Engineer: The target is the flagellar protein FliT from Pseudomonadota: MEQWTQDEAIAFECARECITDLMGIQSGLLCEEENKPNPDQASIDKYKAELSRLVRERTALTVTNQTEIARVRSEYGAMVRAWRASHKAMVQ

The starting nanobody is: QLQLVESGGGLVQAGGSLRLSCTASGFALIMGWFRQGPGKEREFVASIVSDGSIINYADSVKGRFTISRDNAKNTLYLQMNSLKSEDTAVYYCAATNRLFLGLLRSDDGYDYWGKGTRVTVSS

The predicted pose of the binder on its target:
Amino acid sequence: MEQWTQDEAIAFECARECITDLMGIQSGLLCEEENKPNPDQASIDKYKAELSRLVRERTALTVTNQTEIARVRSEYGAMVRAWRASHKAMVQ
Amino acid sequence: QLQLVESGGGLVQAGGSLRLSCTASGFALIMGWFRQGPGKEREFVASIVSDGSIINYADSVKGRFTISRDNAKNTLYLQMNSLKSEDTAVYYCAATNRLFLGLLRSDDGYDYWGKGTRVTVSS
Repeated sequence: MEQWTQDEAIAFECARECITDLMGIQSGLLCEEENKPNPDQASIDKYKAELSRLVRERTALTVTNQTEIARVRSEYGAMVRAWRASHKAMVQ
Repeated sequence: QLQLVESGGGLVQAGGSLRLSCTASGFALIMGWFRQGPGKEREFVASIVSDGSIINYADSVKGRFTISRDNAKNTLYLQMNSLKSEDTAVYYCAATNRLFLGLLRSDDGYDYWGKGTRVTVSS
């Protein structure tokens, strides 16, 4: 039986969205590598493994594990924000 | 082809403090510190994202070490306080512009490496 607040549910959804955003970034990086004239297979394998890991992590996340939710939001949110800022900075 | 150059290593007494620096030749999305003690494998210390958010610290250094970066200077810092003899190691700066997220606490997550700076903590 689950007992959780609206704040806990919002935090859970935010953590899942951080993971989803990172999956999108990873897919883009994979696509970029695959489209190179001489792609590096080791990097491709690493990106694919990371996508699989992120799928598993998102699936395993539960609203009751607020410690893990906080970790995901903090760490993955930072990565998403930094990635997006670096792409904006590359307008030149 | 990012170049990383560490500095600030030296001899320090237990309980003391030391600040390491690493200058990068250009932008790096993620930077981190690793260390290799005598007869040991290289281990993760801390990493930081370009927006200043800290990804993690190794449990052995939490509360004693602080990672930071100055993007205007492309410089990564490691403030080491309350130093212990087990902190004796060669400290390596590492960087990447690729996101191997599950590998950011291991060597495999980083593409560029400095040559290291030695820290010796005497008792």

Analyst: All effects on binding here are estimated from modelled structures, and none has been tested experimentally.

Engineer: Numbering sequentially along each chain, round one changes binder serine 50 to phenylalanine and leucine 101 to lysine. Claim: predicted binding about equals the starting design's. True or false?

Analyst: False; the variant is predicted to bind worse. Binder Ser50 grazes target Ala82, and Leu101 rests against target Leu22 and Met79, but the variant cannot be placed reliably. A charge may suit that nonpolar patch poorly, though either substitution could be responsible.

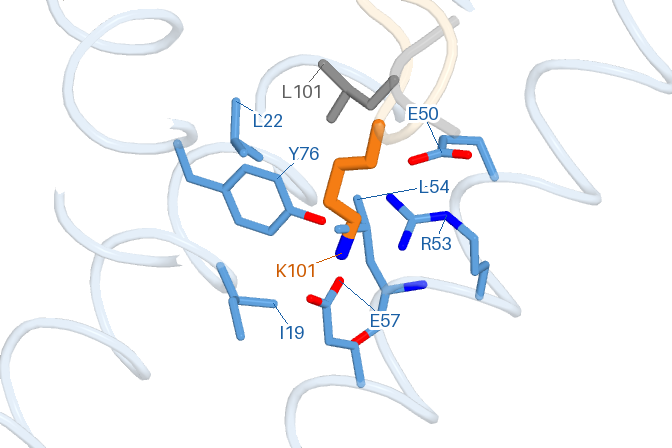
Leucine 101 to lysine is overlaid on the earlier pose, with the old side chain gray, the new one orange, and target residues including Leu22 and Tyr76 blue. Each close-up shows one of several predicted models, with close polar atoms joined by dashes; the discussion ignores those that don't recur across predictions.

Engineer: I only have budget for variants that improve binding. Does isoleucine 54 to leucine qualify?

Analyst: It qualifies; predicted binding goes up, making this the working design. Binder Ile54 has no stable contact, whereas leucine lies against target Glu75, perhaps because its branching fits better. The gain comes although binder Asp51 loses its salt bridge to target Arg81, and binder Ile55 and Leu104 leave target Met79.

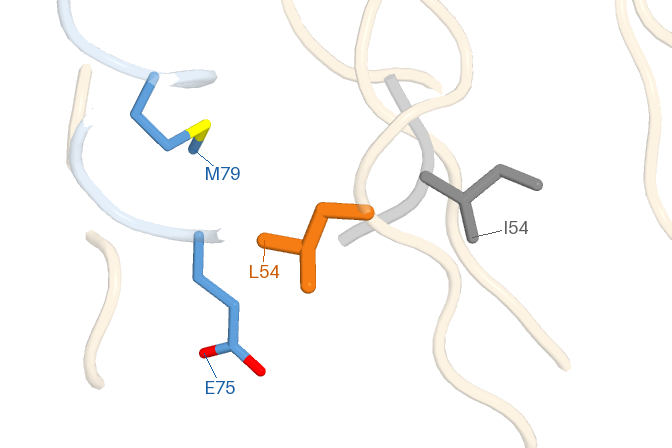
Isoleucine 54 to leucine is shown with target Glu75 and Met79.

Engineer: Does leucine 29 to phenylalanine, with leucine 101 to valine, weaken the interaction?

Analyst: No, the modelled interaction tightens, and both carry forward. The larger Phe29 keeps leucine's contacts with target Ala82 and Trp83 and adds Ser86. Val101 retains target Leu22, Tyr76 and Met79 and adds Gln26, but loses a backbone hydrogen bond to Glu50. Binder Leu104 also returns to Met79. Neither substitution can be credited alone.

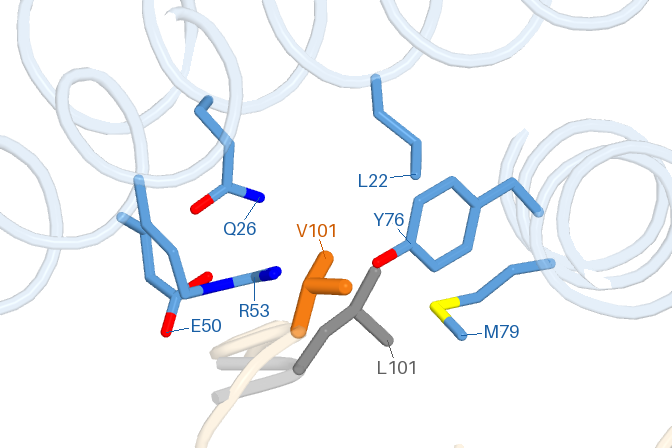
Leucine 101 to valine is shown with target Leu22, Gln26, Tyr76 and Met79.

Engineer: Claim: the aspartate 51 to leucine variant and the working design bind about equally. True or false?

Analyst: True, about equally in the predictions, so Asp51 stays. Either side chain leans on target Ala82, suggesting that this contact doesn't need a charge.

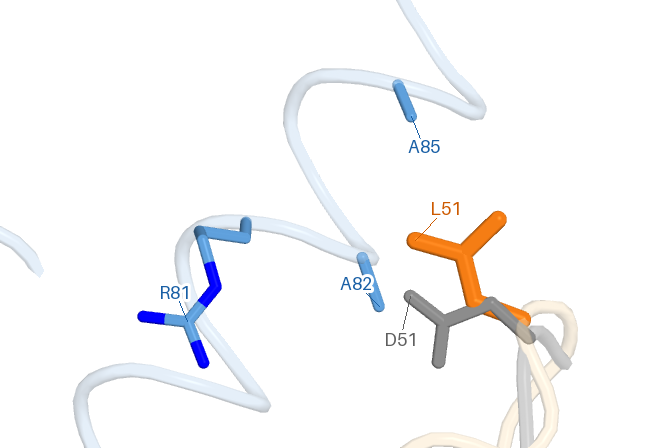
Aspartate 51 to leucine appears beside target Arg81, Ala82 and Ala85.

Engineer: Does phenylalanine 100 to methionine earn a place in my budget?

Analyst: It doesn't; predicted binding goes down. Both residues lie against target Lys46 and Tyr47, so the contacts alone don't explain it. A rigid ring may fit there better than a flexible chain.

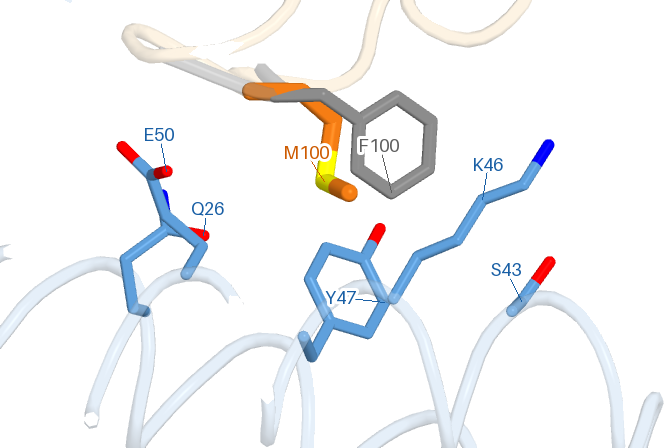
Phenylalanine 100 to methionine appears beside target Lys46 and Tyr47.

Engineer: Does phenylalanine 29 to arginine weaken the interaction?

Analyst: Yes, it is predicted to weaken it greatly. Phe29 covers target Ala82, Trp83 and Ser86, while the arginine variant has no dependable binding pose. That largely nonpolar surface probably offers little compensation for stripping water from a charged group.

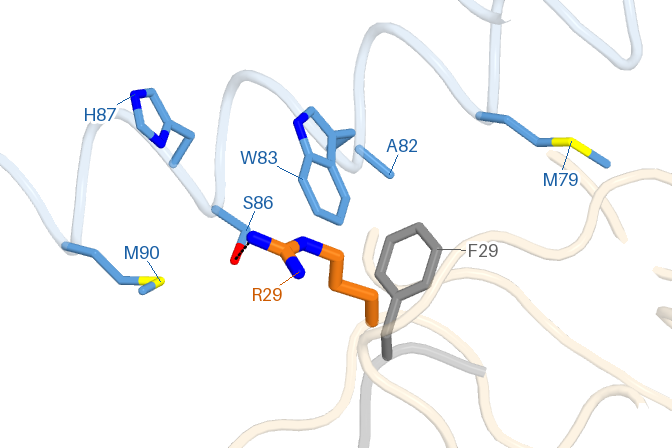
Phenylalanine 29 to arginine is shown with target Ala82, Trp83 and Ser86.

Engineer: Claim: serine 53 to leucine plus leucine 54 to glycine leaves binding about equal. True or false?

Analyst: False; computed binding is worse. Ser53 only brushes target Ala78, and Leu53 finds no lasting partner. Gly54 gives up leucine's packing against target Glu75 and merely skims Ala78. Losing that side chain plausibly costs something, though this round doesn't isolate it.

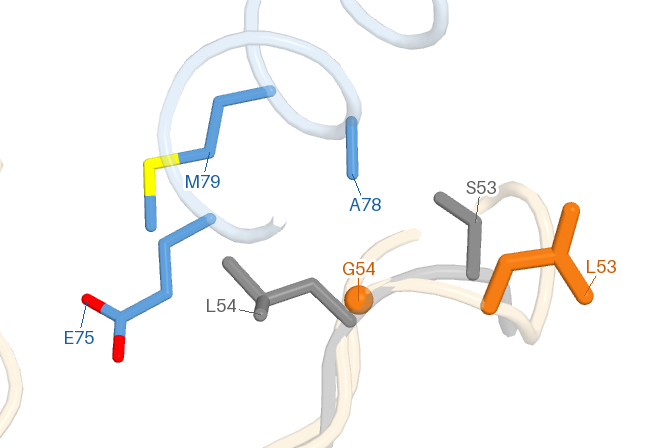
Leucine 54 to glycine and serine 53 to leucine appear with target Glu75, Ala78 and Met79.

Engineer: Does leucine 104 to glycine qualify as an improvement?

Analyst: It doesn't; predicted binding falls sharply. Leu104 sits against target Met79, and glycine has no side chain to replace it. Binder Gly102 also loses its backbone hydrogen bond to target Glu50, and binder Leu103 leaves target Lys46, so added flexibility may unsettle the loop.

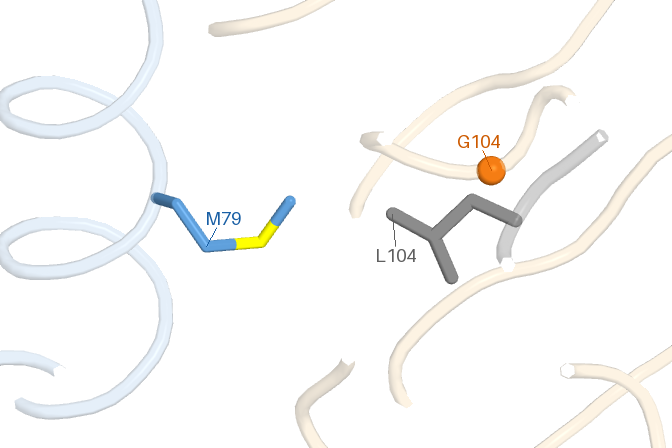
Leucine 104 to glycine is shown with target Met79.

Engineer: Does phenylalanine 29 to isoleucine, with valine 101 to leucine, weaken the interaction?

Analyst: Yes, the modelled interaction weakens. Ile29 keeps target Trp83 and Ser86 but loses Ala82. Leu101 trades contact with target Gln26 for the backbone hydrogen bond to Glu50, and binder Leu104 leaves target Met79. Both substitutions stay hydrophobic, so shape seems to matter at one or both positions.

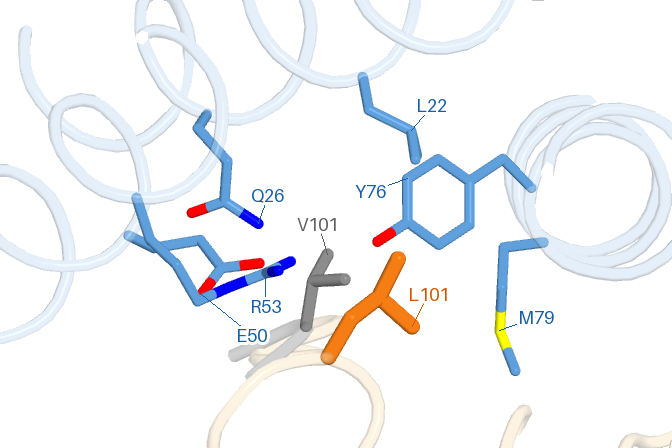
Valine 101 to leucine appears among target Leu22, Gln26, Glu50 and Tyr76.

Engineer: Claim: a variant with phenylalanine 29 to lysine and leucine 99 to phenylalanine matches the working design. True or false?

Analyst: False; it is predicted to bind far worse, and its placement is uncertain. In the working design, Phe29 and Leu99 both touch target Trp83, and Leu99 also meets target Met79 and Gln26. Lysine may repeat arginine's trouble at position 29, but a ring at 99 could also crowd the site.

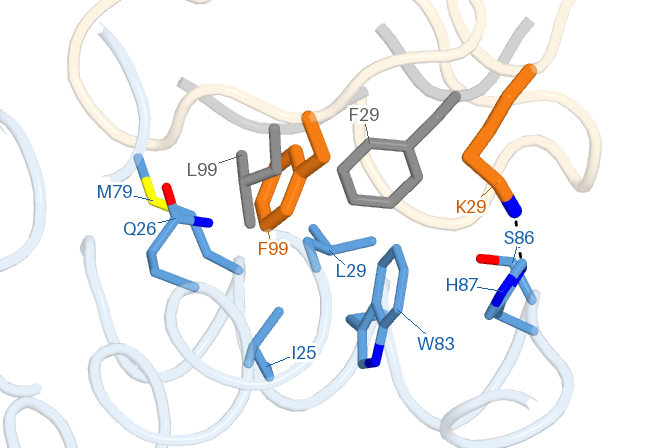
Leucine 99 to phenylalanine and phenylalanine 29 to lysine appear with target Gln26, Met79 and Trp83.

Engineer: Is serine 50 to threonine worth my budget?

Analyst: It isn't; predicted binding is flat, so Ser50 stays. Serine lightly touches target Ala82 and Ser86, and threonine just grazes Ser86. The extra methyl group apparently finds little to hold.

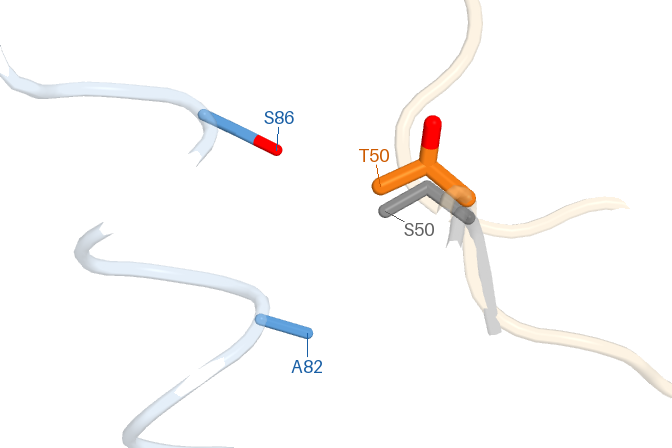
Serine 50 to threonine is shown with target Ala82 and Ser86.

Engineer: Do serine 50 to isoleucine and leucine 104 to aspartate weaken the interaction?

Analyst: Yes, severely in the predictions. Ile50, like serine, only skims target Ala82 and Ser86. Asp104 loses leucine's contact with target Met79, and binder Gly102 and Leu103 again lose target Glu50 and Lys46, respectively. The resemblance to the Gly104 variant points toward position 104, without clearing Ile50.

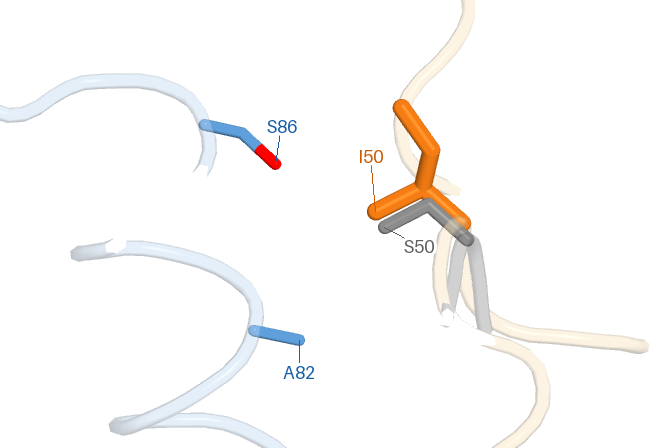
Serine 50 to isoleucine is shown with target Ala82 and Ser86.

Engineer: Claim: phenylalanine 29 to leucine plus valine 49 to isoleucine leaves binding about equal. True or false?

Analyst: True, as modelled, so neither is kept. Leu29 holds target Ala82 and Trp83 but loses Ser86. Where Val49 hardly reaches target Ala82, the longer isoleucine presses against both Ala82 and Met79. A loss and a gain may cancel.

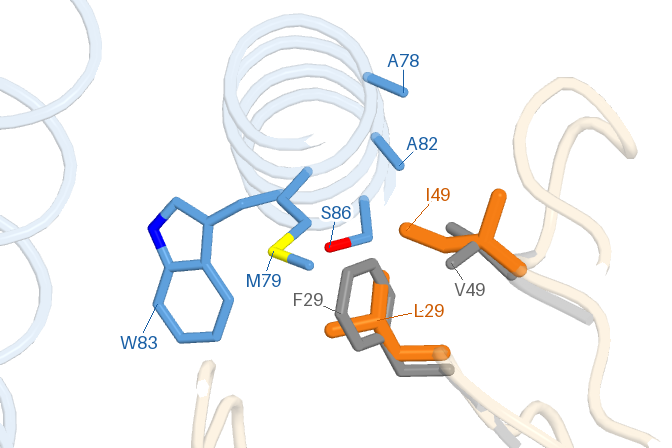
Phenylalanine 29 to leucine and valine 49 to isoleucine appear with target Met79, Ala82, Trp83 and Ser86.

Engineer: Does leucine 99 to arginine qualify for the budget?

Analyst: It doesn't; expected binding drops steeply. Leu99 nestles against target Met79 and Trp83 while its backbone hydrogen-bonds to Gln26. With arginine, no reliable pose emerges, probably because a long, charged side chain is ill suited to those hydrophobic neighbors.

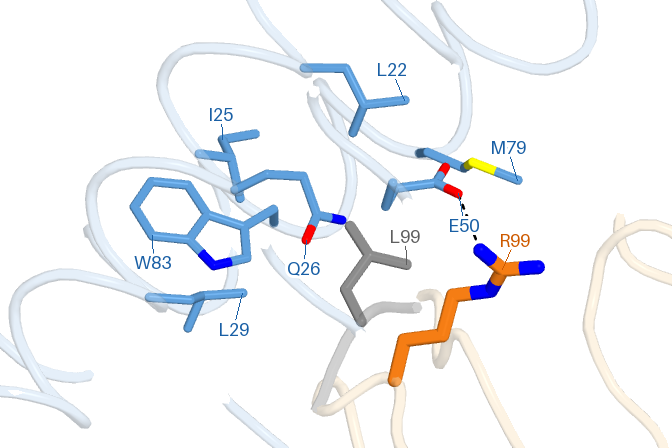
Leucine 99 to arginine appears among target Gln26, Met79 and Trp83.

Engineer: Does aspartate 51 to tyrosine weaken the interaction?

Analyst: Yes, it weakens the predicted interaction. Tyrosine exchanges aspartate's contact with target Ala82 for Ala85 and Ser86. Meanwhile, target Met79 loses binder Val101 and Leu104 and gains Phe29 and Val49. Since leucine is tolerated at 51, the bulkier ring may be shifting how the binder sits.

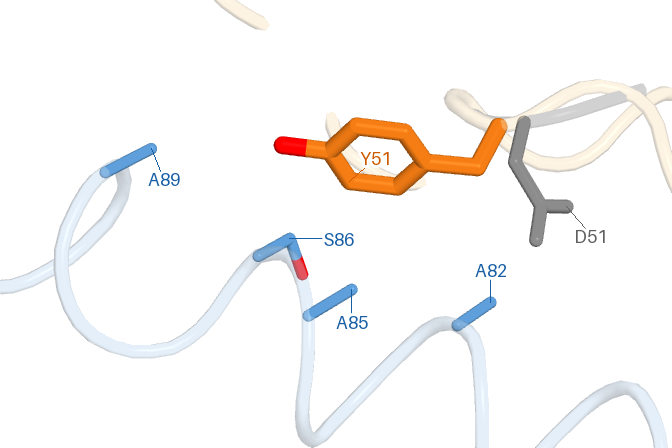
Aspartate 51 to tyrosine is shown with target Ala82, Ala85 and Ser86.

Engineer: Claim: arginine 98 to asparagine with phenylalanine 100 to leucine binds about as well as the working design. True or false?

Analyst: True, the predictions are about equal, and the working design stands. Asn98 swaps arginine's hydrogen bond to target Ser43 for one to Tyr47 and removes a positive charge near target Lys46. Leu100 keeps target Lys46 and Tyr47 and adds Glu50. A ring at 100 thus seems dispensable, at least in this pairing.

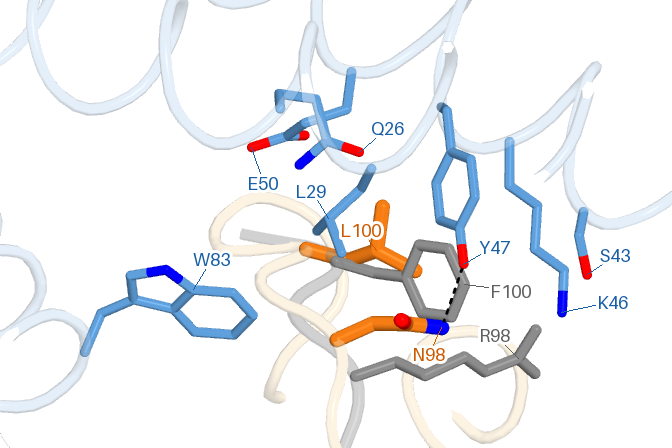
Phenylalanine 100 to leucine and arginine 98 to asparagine appear with target Ser43, Lys46, Tyr47 and Glu50.

Engineer: Does phenylalanine 100 to tryptophan, with glycine 102 to tyrosine, qualify as an improvement?

Analyst: It qualifies; predicted binding rises greatly, and both join the working design. Trp100 extends phenylalanine's coverage of target Lys46 and Tyr47 to Glu50. Tyr102 keeps glycine's backbone hydrogen bond to Glu50, lays its ring against target Glu50, Arg53 and Leu54, and hydrogen-bonds to Glu57. Filling that surface probably helps, though each substitution's share is unknown.

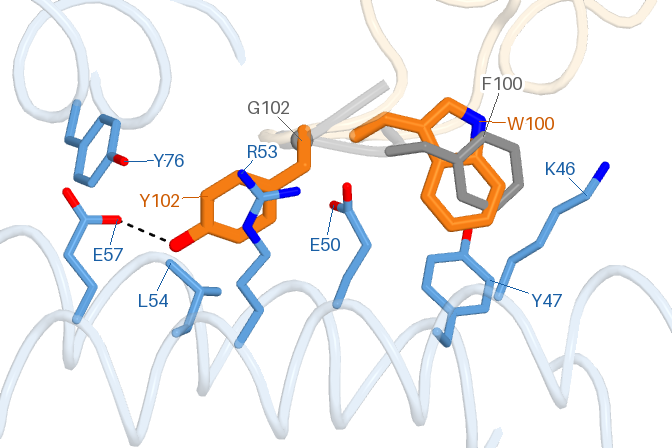
Phenylalanine 100 to tryptophan and glycine 102 to tyrosine appear with target Tyr47, Glu50, Arg53, Leu54 and Glu57.

Engineer: Do leucine 99 to asparagine and tryptophan 100 to tyrosine weaken the interaction?

Analyst: Yes, by a wide predicted margin. Asn99 keeps target Met79, Trp83 and the backbone bond to Gln26, but loses leucine's packing against Leu22, Ile25 and Gln26. Tyr100 gains a hydrogen bond to target Ser43 and leaves Glu50. New polar contacts apparently cannot replace the lost packing.

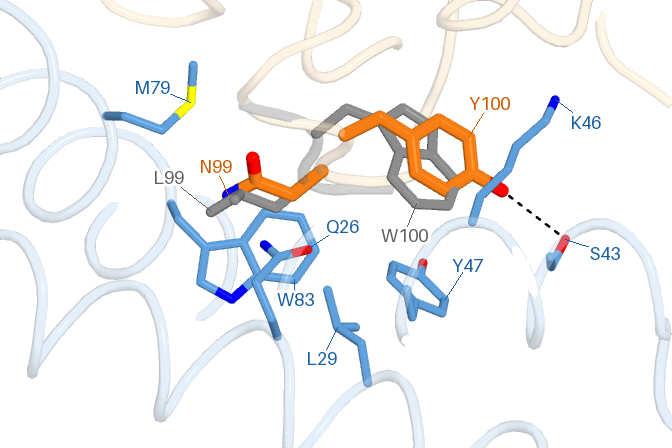
Leucine 99 to asparagine and tryptophan 100 to tyrosine appear with target Gln26, Ser43, Tyr47 and Trp83.

Engineer: Claim: arginine 98 to tyrosine plus valine 101 to isoleucine leaves binding about equal. True or false?

Analyst: False; computed binding is far worse. Tyr98 keeps target Tyr47 but loses the salt bridge to Glu33 and hydrogen bond to Ser43 that arginine makes in the working design. Ile101 keeps target Leu22 and Tyr76 but loses target Leu54 and the backbone bond to Glu50. Either substitution could account for the drop.

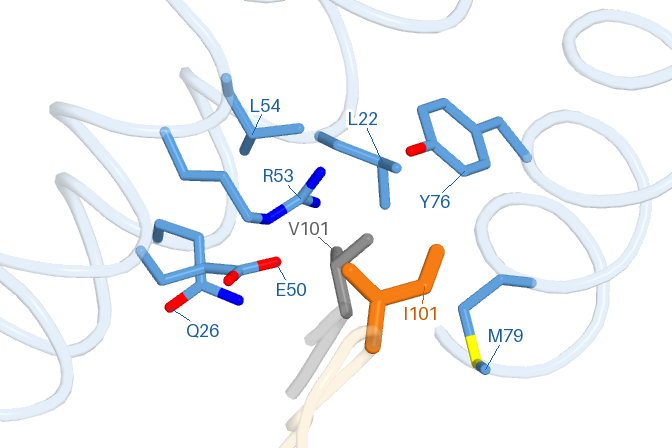
Valine 101 to isoleucine appears among target Leu22, Glu50, Leu54 and Tyr76.

Engineer: Which design is best overall?

Analyst: The working design from round seventeen, predicted to bind far better than the start. It carries leucine 29 to phenylalanine, isoleucine 54 to leucine, phenylalanine 100 to tryptophan, leucine 101 to valine and glycine 102 to tyrosine.

Its sequence is: QLQLVESGGGLVQAGGSLRLSCTASGFAFIMGWFRQGPGKEREFVASIVSDGSLINYADSVKGRFTISRDNAKNTLYLQMNSLKSEDTAVYYCAATNRLWVYLLRSDDGYDYWGKGTRVTVSS

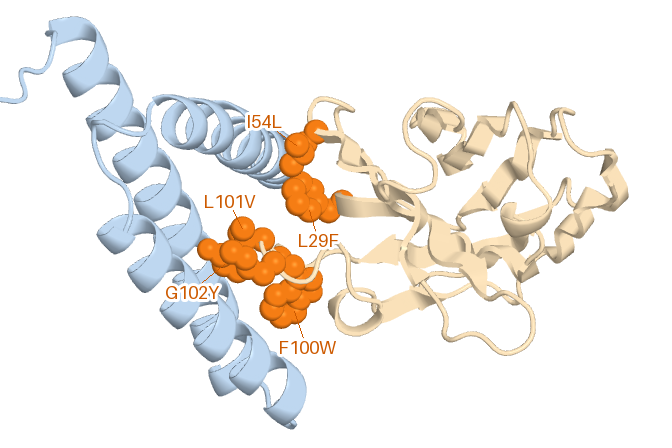
The whole complex shows the target in pale blue and the binder in pale orange, with side chains that differ from the start as orange spheres.

Engineer: What does this target want from a binder?

Analyst: The predictions favor hydrophobic side chains against the helical surface around target Leu22, Met79, Ala82 and Trp83. On the binder, that means phenylalanine or perhaps leucine at 29, leucine at 99 and 104, and compact valine at 101, with Leu54 against target Glu75.

Along the target helix from Lys46 to Glu57, they favor binder Trp100 and Tyr102 together, with the loop's backbone hydrogen-bonded to target Glu50. Binder position 98 appears to suit a polar side chain that makes a hydrogen bond or salt bridge, as arginine does.

They disfavor charge at binder positions 29, 99 and 104, and possibly 101, along with glycine at 104, methionine at 100 and tyrosine at 51. None of the variants at binder positions 50 and 51 brings a predicted gain.